# Fitting an antibody to the SseB N-terminal domain

How does an antibody grip a surface where oily side chains sit among polar backbone groups? Covering the side chains frees ordered water, but covering the backbone costs hydrogen bonds unless the binder replaces them. That is the problem posed by this site on an SseB protein N-terminal domain-containing protein from Pseudomonadota.

The target sequence is: MDEDQAKIIHALFSQPENIYSLLWWGDPEDNKINARSFIINGHDSIPIFAHESEAKSQIAGSGFEKDLVSVKPALLAAILQGMDYAILNPGGSRPIQFKTCAVAQYAENN

The starting antibody Fv is: VH: QVQLVQSGAEVKKPGASVKVSCKASGYSFLEYEIHWVRQAPGQGLEWMGWIFILFKFTNFAQIFQGRVTLTRDTSISTAYMDLNRLKSDDTAVYYCARGGGLVDSSSSGRMDVWGAGTTVTVSS VL: DIQMTQSPSSLSASVGDRVTITCQASQDIGKYLNWYQQQPGKAPKLLIYDATSLQTGVPSRFSGSGSGTDFTFTISSLQPEDIGTYYCQQHETSATFGGGTKLEIK

The two are predicted to dock like this:
């Protein structure tokens, strides 16, 4: 884990009342995981937004607006289990793609 | 059927810009990347960058940073590649290709559908 | 940047021959390597993805192997329609093509 990724992971998970936005996936009749992911930059990646307004801006007119959900860090950490990558703020000024194993390492230290 | 249809050949002067279009059909355009790859005469393939269509999320090869802009218009399922400050060594065939896609076990990091290419000639 | 070194740069073989092409990555790319064929005058075509997986519709005489830094592409019995240039491409980070291998039929 490089220093920038470690700082981002700490910022995401150090404040338990923070709210993050992601895209929900699944029919209520499905048993699949709830977070929607995409193959981005060659890897299965969950898009995550630090602010709901940025998420809405990026998906405006796409039809994914109804899939937007808000989660706290504890649920986000659970969602990221079993995934390869996440991308913080895709389409923003400083998007960061990181391996989800870094979240498990942070959780072990806290 | 899945298809990428590119705009026609272009002849440009050094210092000009070119905009190549890539119209997608037959699949969920929003959920895939479009890659841009060029090939100079007698040379190999050179990756330029990708755009993930749903988001305004792009990545570029280092040598193209600052010269290439990748955009899309989702209302007409079309991706665009703009290359500015053209030089004679930008003469090449420019391809678009679909990459990425919906997450399942068979969709990972591959360029599985290609356009036919757009010839751009840069001459004085 | 990840460099891809492809060997040989060209080769000539007869129908029925086994053909082997190699790629070496400048750093560990796991399984994230694809193989493409480009026939004269045509766009590239994906043959093998993620080192070993055969793309739908591709004949079984084409295969790939390897992981990490060393990768091999094989045509078990060369056919006349296999003429063209073959490229490896990594996708561990961004994308990088190898220099290509021009395959001619004797």

Every structure and binding outcome here comes from computation, not experiment. Antibody residues carry H: or L: for the heavy or light chain, unprefixed residues belong to the target, and numbering is sequential along each chain. Each variant is made from and compared with the parent sequence, the best design so far.

## The heavy-chain loops and the Ile39 strand

What happens with H:S108L, which puts leucine in CDR-H3 where serine only grazes the target's Ile39? Predicted binding is much weaker. The variant cannot be placed reliably on the target, so there are no new contacts to read. The loop may need a small or polar residue here.

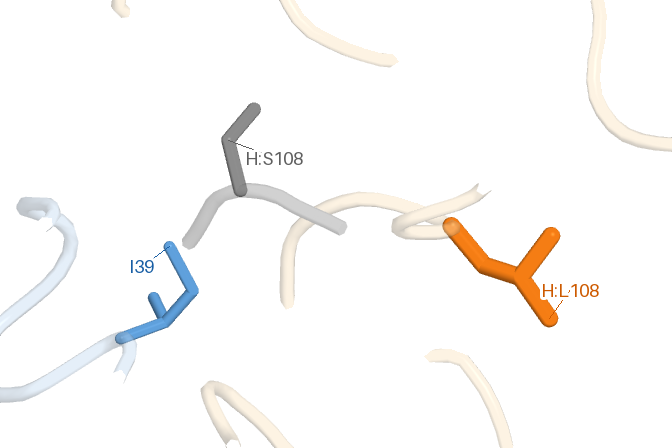
H:S108L is overlaid on the parent's pose, with the old side chain in gray, the new one in orange and target Ile39 in blue. Dashes in these pictures mark polar contacts in a single prediction; the text counts only contacts that most of the models share.

How does the site respond to the added negative charge of H:F55E/H:F57E/H:S107G/H:S108D? In CDR-H2, H:Phe55 rests against Pro47, Phe49, Ile59 and Pro90, and H:Phe57 against Ile40, Ile87, Pro90 and Pro95, while both serines brush Ile39. The variant underperforms badly in silico and has no dependable binding mode. Carboxylates facing a nonpolar patch are a likely cause, though no substitution is tested alone.

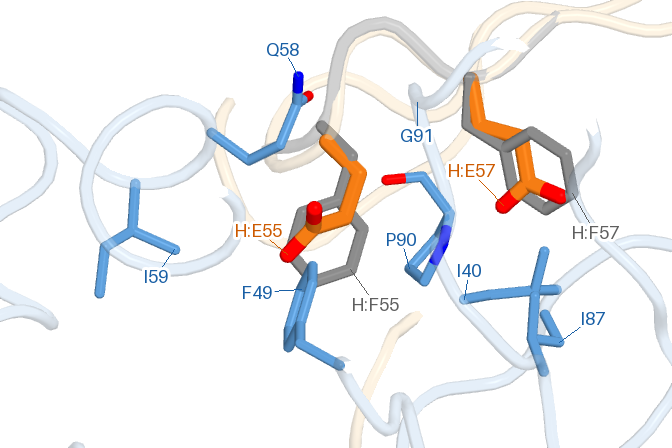
H:F55E/H:F57E is overlaid on the parent's pose near target Ile40, Phe49, Ile59, Ile87 and Pro90.

What about H:E33S/H:G100L/H:V103K/L:Y32H, spread over three loops? H:Glu33 touches Ile40 and hydrogen-bonds to the Asn41 backbone, H:Gly100 skims Ile39, H:Val103 meets Ser37, Ile39 and Asp44, and L:Tyr32 leans on His43. The set is predicted to destabilize the complex severely. With no trustworthy structure, a lost hydrogen bond and crowding along the strand remain only possibilities.

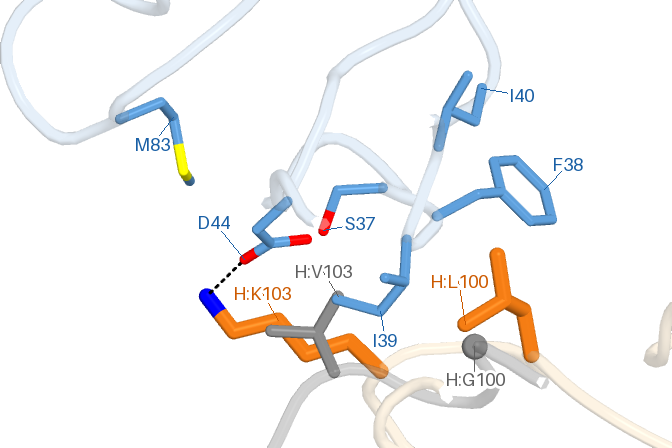
H:G100L/H:V103K is shown with target Ser37, Phe38, Ile39, Ile40, Asp44 and Met83.

H:Leu102 makes only faint contact with Ile39, so what follows when H:L102I swaps it for its isomer? Predicted affinity is much higher, and this variant becomes the parent sequence. The contacts do not explain why: isoleucine also just grazes Ile39, and H:Val103 loses Ser37. Branching closer to the backbone may steady CDR-H3 in a useful shape.

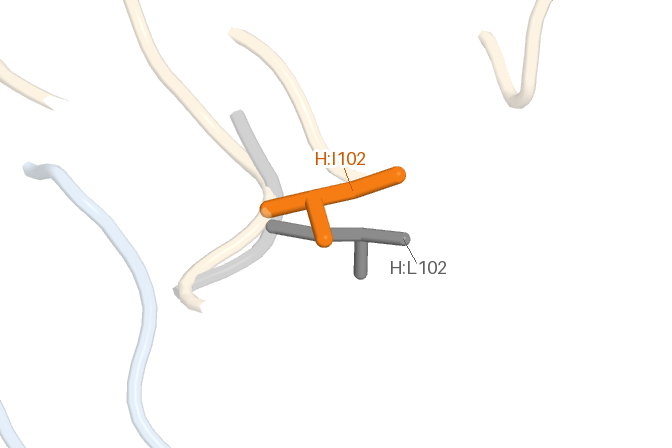
The H:L102I substitution is shown in close-up.

## The Gly42 turn and the surrounding contacts

What does H:G99L/L:Y32D/L:H91F do around the target's turn? H:Gly99 has no lasting contact, L:Tyr32 lies against His43, and L:His91 touches Gly42 and hydrogen-bonds to its backbone. The combination is predicted to strengthen binding, and all three substitutions are carried forward.

L:Phe91 now covers Gly42 and His43, with a hydrogen bond from its own backbone to His43. H:Leu99 lightly meets Ile39 and Gly42, and L:Asp32 brushes His43. Elsewhere, H:Gly109 gains a backbone-to-backbone hydrogen bond with Gly42, H:Phe55 reaches Gln58, and H:Trp50 leaves Ile40. A closer fit around the turn may underlie the gain.

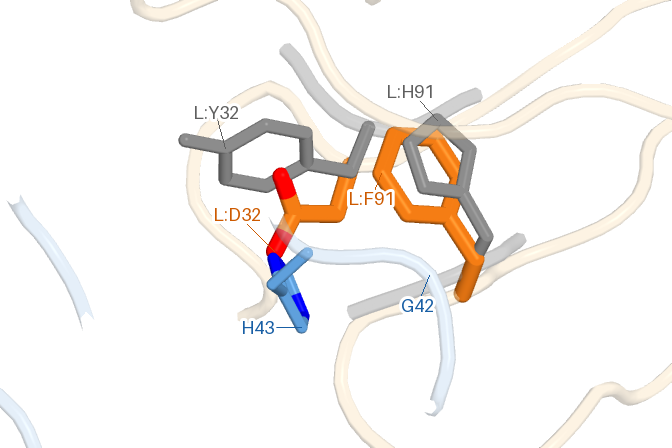
L:Y32D/L:H91F is shown beside target Gly42 and His43.

How does H:L30I/H:F57T/L:G30D fare? H:Leu30 touches Ser62, H:Phe57 spans Ile40, Ile87, Pro90, Gly91 and Pro95, and L:Gly30 has no regular partner. Predicted binding is about the same, so the parent sequence stays.

H:Thr57 keeps Pro90 and Pro95 and hydrogen-bonds to the Pro90 backbone, H:Ile30 adds Phe64, and L:Asp30 remains unengaged. H:Trp50 regains Ile40, H:Phe55 trades Ile59 for Phe38, and L:Phe91 loses Gly42. The new hydrogen bond and the neighbors' adjustments plausibly offset the missing ring.

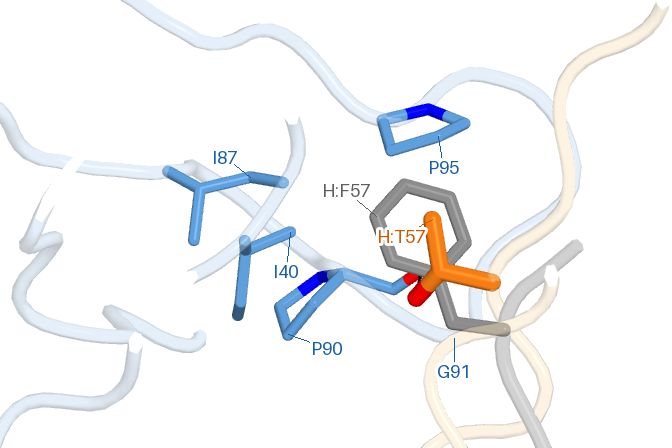
H:F57T is shown with target Ile40, Ile87, Pro90, Gly91 and Pro95.

And what does H:L30I do alone, replacing the leucine beside Ser62? Predicted affinity is essentially unchanged, and the substitution is not kept. Isoleucine touches both Ser62 and Phe64, a reminder that an added contact need not improve a design.

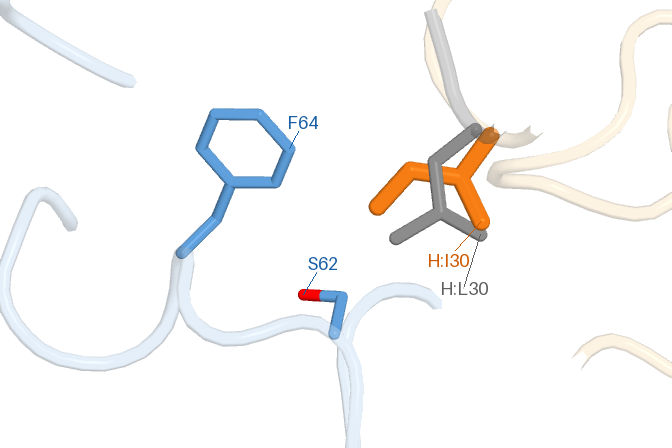
H:L30I is shown beside target Ser62 and Phe64.

H:Phe52 lies across Phe38 and Ile40, so what comes of H:F52A? This substitution is predicted to weaken binding sharply, and no credible arrangement of the complex emerges. Because it is the only change, the loss belongs to this position. A methyl group probably cannot fill the space that the ring occupies against those hydrophobic side chains.

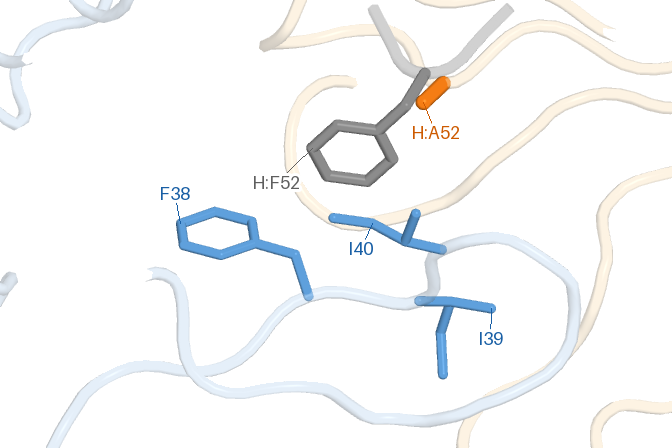
H:F52A is shown with target Phe38, Ile39 and Ile40.

What is the effect of L:T93S, which trims a CDR-L3 threonine in glancing contact with Asn41? The variant performs much like the parent sequence in silico and is set aside. Serine grazes Asn41 too, suggesting that the methyl group contributes little.

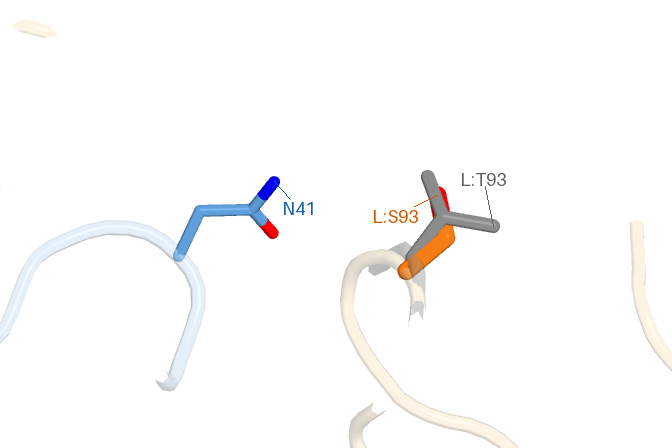
L:T93S is shown next to target Asn41.

What if L:F91H restores the original histidine, where phenylalanine covers Gly42 and His43 and bonds to His43 through its backbone? Predicted binding holds about level, and the parent sequence keeps L:Phe91. Histidine retains the bond to His43 and adds one to the Gly42 backbone, perhaps making up for lost packing. The earlier three-way gain therefore seems to owe more to H:G99L, L:Y32D or both.

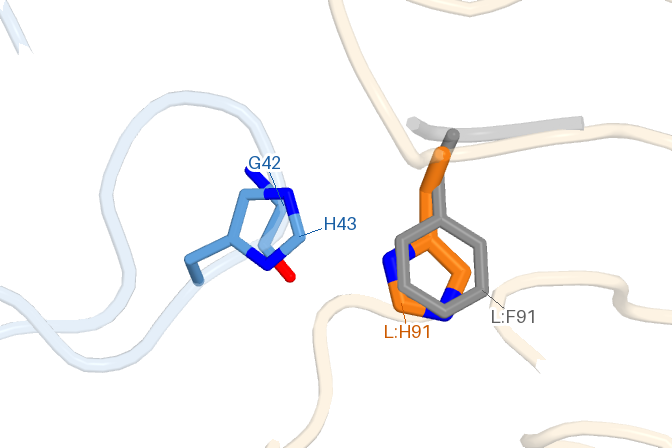
L:F91H is shown with target Gly42 and His43.

## The Pro90 patch and CDR-H3

Where does H:F57S/H:L99V/H:I102L lead? H:Phe57 covers the patch formed by Ile40, Ile87, Pro90, Gly91 and Pro95, H:Leu99 grazes Ile39 and Gly42, and H:Ile102 brushes Ile39. Predicted affinity is far lower.

H:Ser57 offers just a hydrogen bond to the Gly91 backbone, although H:Trp50 picks up Ile40. H:Val99 skims only Ile39, and H:Leu102 has no persistent contact. Undoing H:L102I, a large gain on its own, is a likely contributor, and thinner packing at the other two positions may add to the loss.

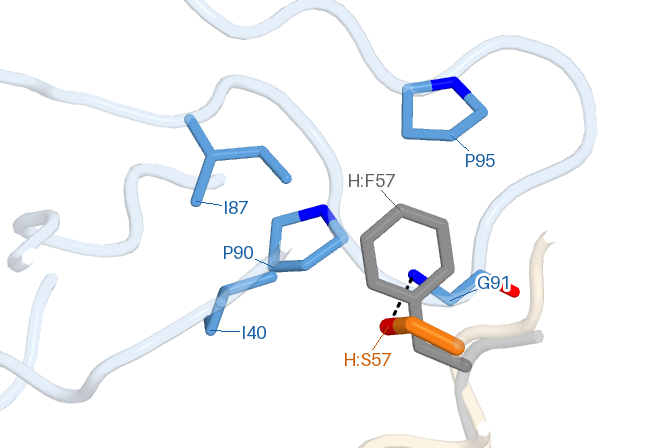
H:F57S is shown with target Ile40, Ile87, Pro90, Gly91 and Pro95.

How does the same patch take H:F57Y, which adds a hydroxyl to the ring covering it? Predicted binding shows no real change, and the parent sequence stands. Tyrosine keeps all of phenylalanine's partners, while H:Phe55 slips off Gln58. The hydroxyl appears to be accommodated without adding anything useful.

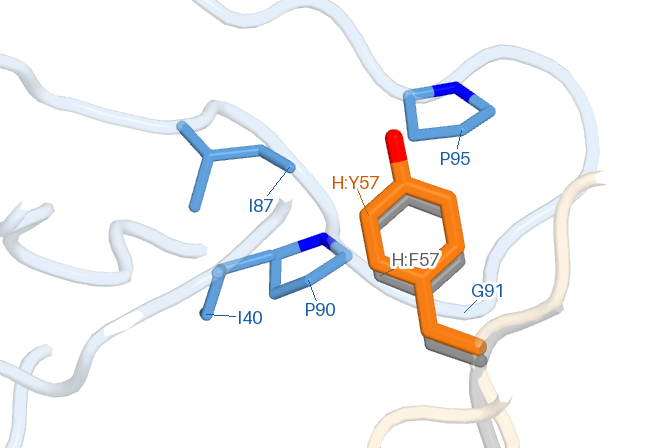
H:F57Y is shown among target Ile40, Ile87, Pro90, Gly91 and Pro95.

What results from H:E33D/H:F57W/H:G109N? Besides the ring on that patch, it replaces H:Glu33, which touches Ile40 and bonds to the Asn41 backbone, and H:Gly109, whose backbone pairs with that of Gly42. The variant is predicted to destabilize the complex greatly.

The antibody shifts on the target. H:Trp57 keeps Ile40, Pro90 and Gly91 but exchanges Ile87 and Pro95 for Pro47, Phe49 and a hydrogen bond to the Gln58 backbone. H:Asp33 holds only the Asn41 bond, and H:Asn109 merely brushes Gly42. H:Trp50 and H:Phe55 gain contacts, but H:Leu30 leaves Ser62 and H:Glu31 leaves Phe38 and Phe64. The larger ring may lever CDR-H1 away, though the other substitutions could also be responsible.

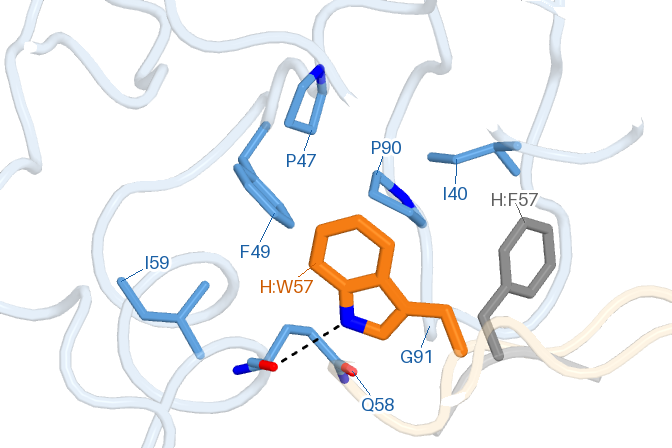
H:F57W is shown with target Ile40, Pro47, Phe49, Gln58, Ile59, Pro90 and Gly91.

How does H:E31V/H:F55Y/H:G109R/L:F91L compare? H:Glu31 lies against Phe38 and Phe64, and H:Phe55 among Pro47, Phe49, Gln58, Ile59 and Pro90. H:Gly109 bonds to Gly42, and L:Phe91 covers Gly42 and His43. The variant underperforms by a wide margin in silico, and its placement is too uncertain to interpret. A buried hydroxyl at H:55 or bulk at H:109 could be costly, but neither is isolated.

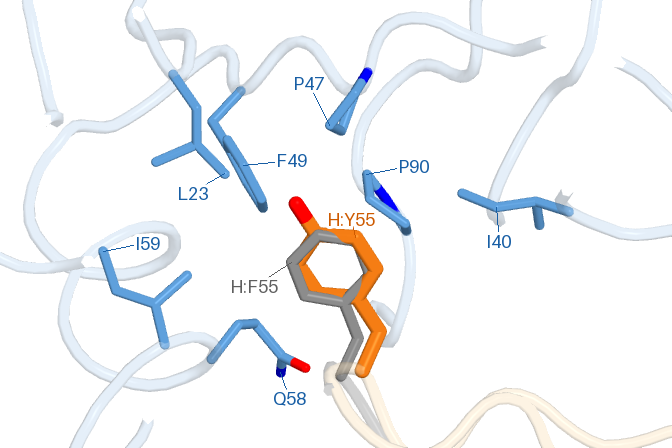
H:F55Y is shown with target Leu23, Ile40, Pro47, Phe49, Gln58, Ile59 and Pro90.

What happens when H:F57T/H:V103S/H:R110G/L:T93S makes four side chains smaller? H:Phe57 covers the Pro90 patch, H:Val103 touches Ser37 and Ile39 in this parent, H:Arg110 has no stable target partner, and L:Thr93 grazes Asn41. Predicted binding is stronger, and the variant becomes the parent sequence.

H:Thr57 again sits against Pro90 and Pro95 and bonds to the Pro90 backbone, while the other new residues make no lasting contact. H:Trp50 gains Ile40, H:Ile102 gains Ser37, H:Phe55 trades Gln58 and Ile59 for Phe38, and H:Gly109 loses its bond to Gly42. H:F57T appears in an earlier neutral variant and L:T93S is neutral alone, so the gain may come from the substitutions at H:103 and H:110 letting CDR-H3 settle differently.

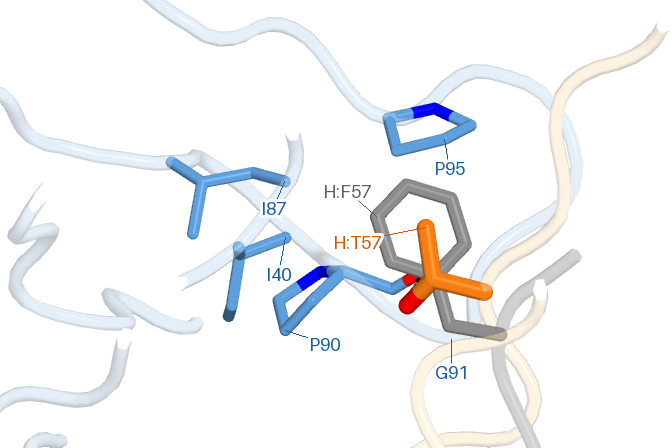
H:F57T is shown near target Ile40, Ile87, Pro90, Gly91 and Pro95.

What does H:L30N/H:G100M/H:S107L bring, given that H:Leu30 rests on Ser62 while H:Gly100 and H:Ser107 skim Ile39? It is predicted to weaken binding substantially. H:Asn30 only grazes Ser62, H:Met100 brushes Ile39, and H:Leu107 lightly meets Ile39, Asp44 and Asp84, while L:Asp32 loses a hydrogen bond to His43. The added bulk finds no snug fit and may disturb CDR-H3 and the neighboring light chain.

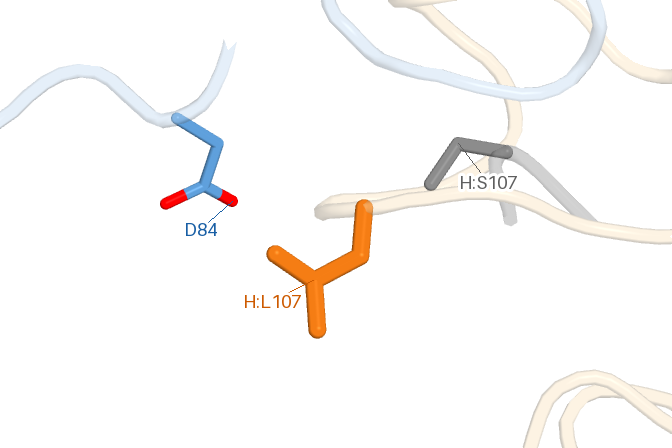
H:S107L is shown near target Asp84, with the parent overlaid on the variant's pose.

## The whole interface

The best design carries H:F57T/H:G99L/H:L102I/H:V103S/H:R110G and L:Y32D/L:H91F/L:T93S. It far outperforms the starting antibody in silico, and its interface is modelled with confidence.

Its sequence is: VH: QVQLVQSGAEVKKPGASVKVSCKASGYSFLEYEIHWVRQAPGQGLEWMGWIFILFKTTNFAQIFQGRVTLTRDTSISTAYMDLNRLKSDDTAVYYCARLGGISDSSSSGGMDVWGAGTTVTVSS VL: DIQMTQSPSSLSASVGDRVTITCQASQDIGKDLNWYQQQPGKAPKLLIYDATSLQTGVPSRFSGSGSGTDFTFTISSLQPEDIGTYYCQQFESSATFGGGTKLEIK

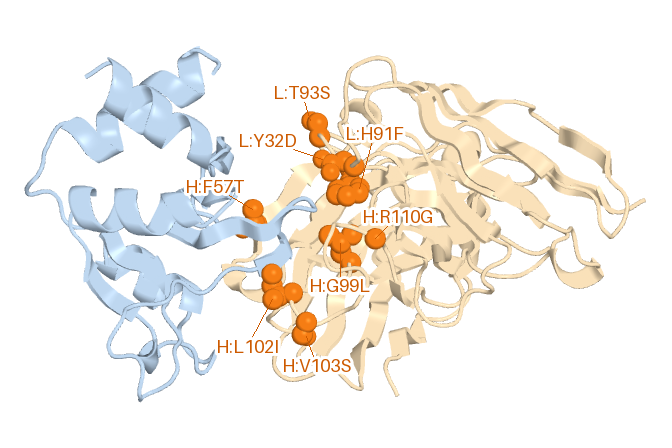
The final complex shows the target in pale blue, the antibody in pale orange and the side chains that differ from the start as orange spheres.

So what does this target want? The predictions favor a hydrophobic CDR-H2, with H:Phe52 on Phe38 and Ile40, supported by H:Trp50, H:Leu54 and H:Phe55. H:57 accepts phenylalanine, tyrosine or a threonine that bonds to the Pro90 backbone. In CDR-H3 they clearly favor isoleucine over leucine at H:102, which ends up against Ser37, Phe38, Ile39 and Asp44, with H:Leu99 also on Ile39.

Around this core, the favored design keeps H:Glu31 against Phe38 and Phe64, H:Glu33 bonded to the Asn41 backbone, and L:Asp32 and the L:91 backbone bonded to His43. Leucine or isoleucine serves at H:30, and phenylalanine or histidine at L:91.

The predictions argue most directly against alanine at H:52 and leucine at H:108. With less certainty, because the substitutions come in groups, they also disfavor acidic residues at H:55 and H:57, serine or tryptophan at H:57, and larger side chains in place of H:Gly100, H:Ser107 or H:Gly109.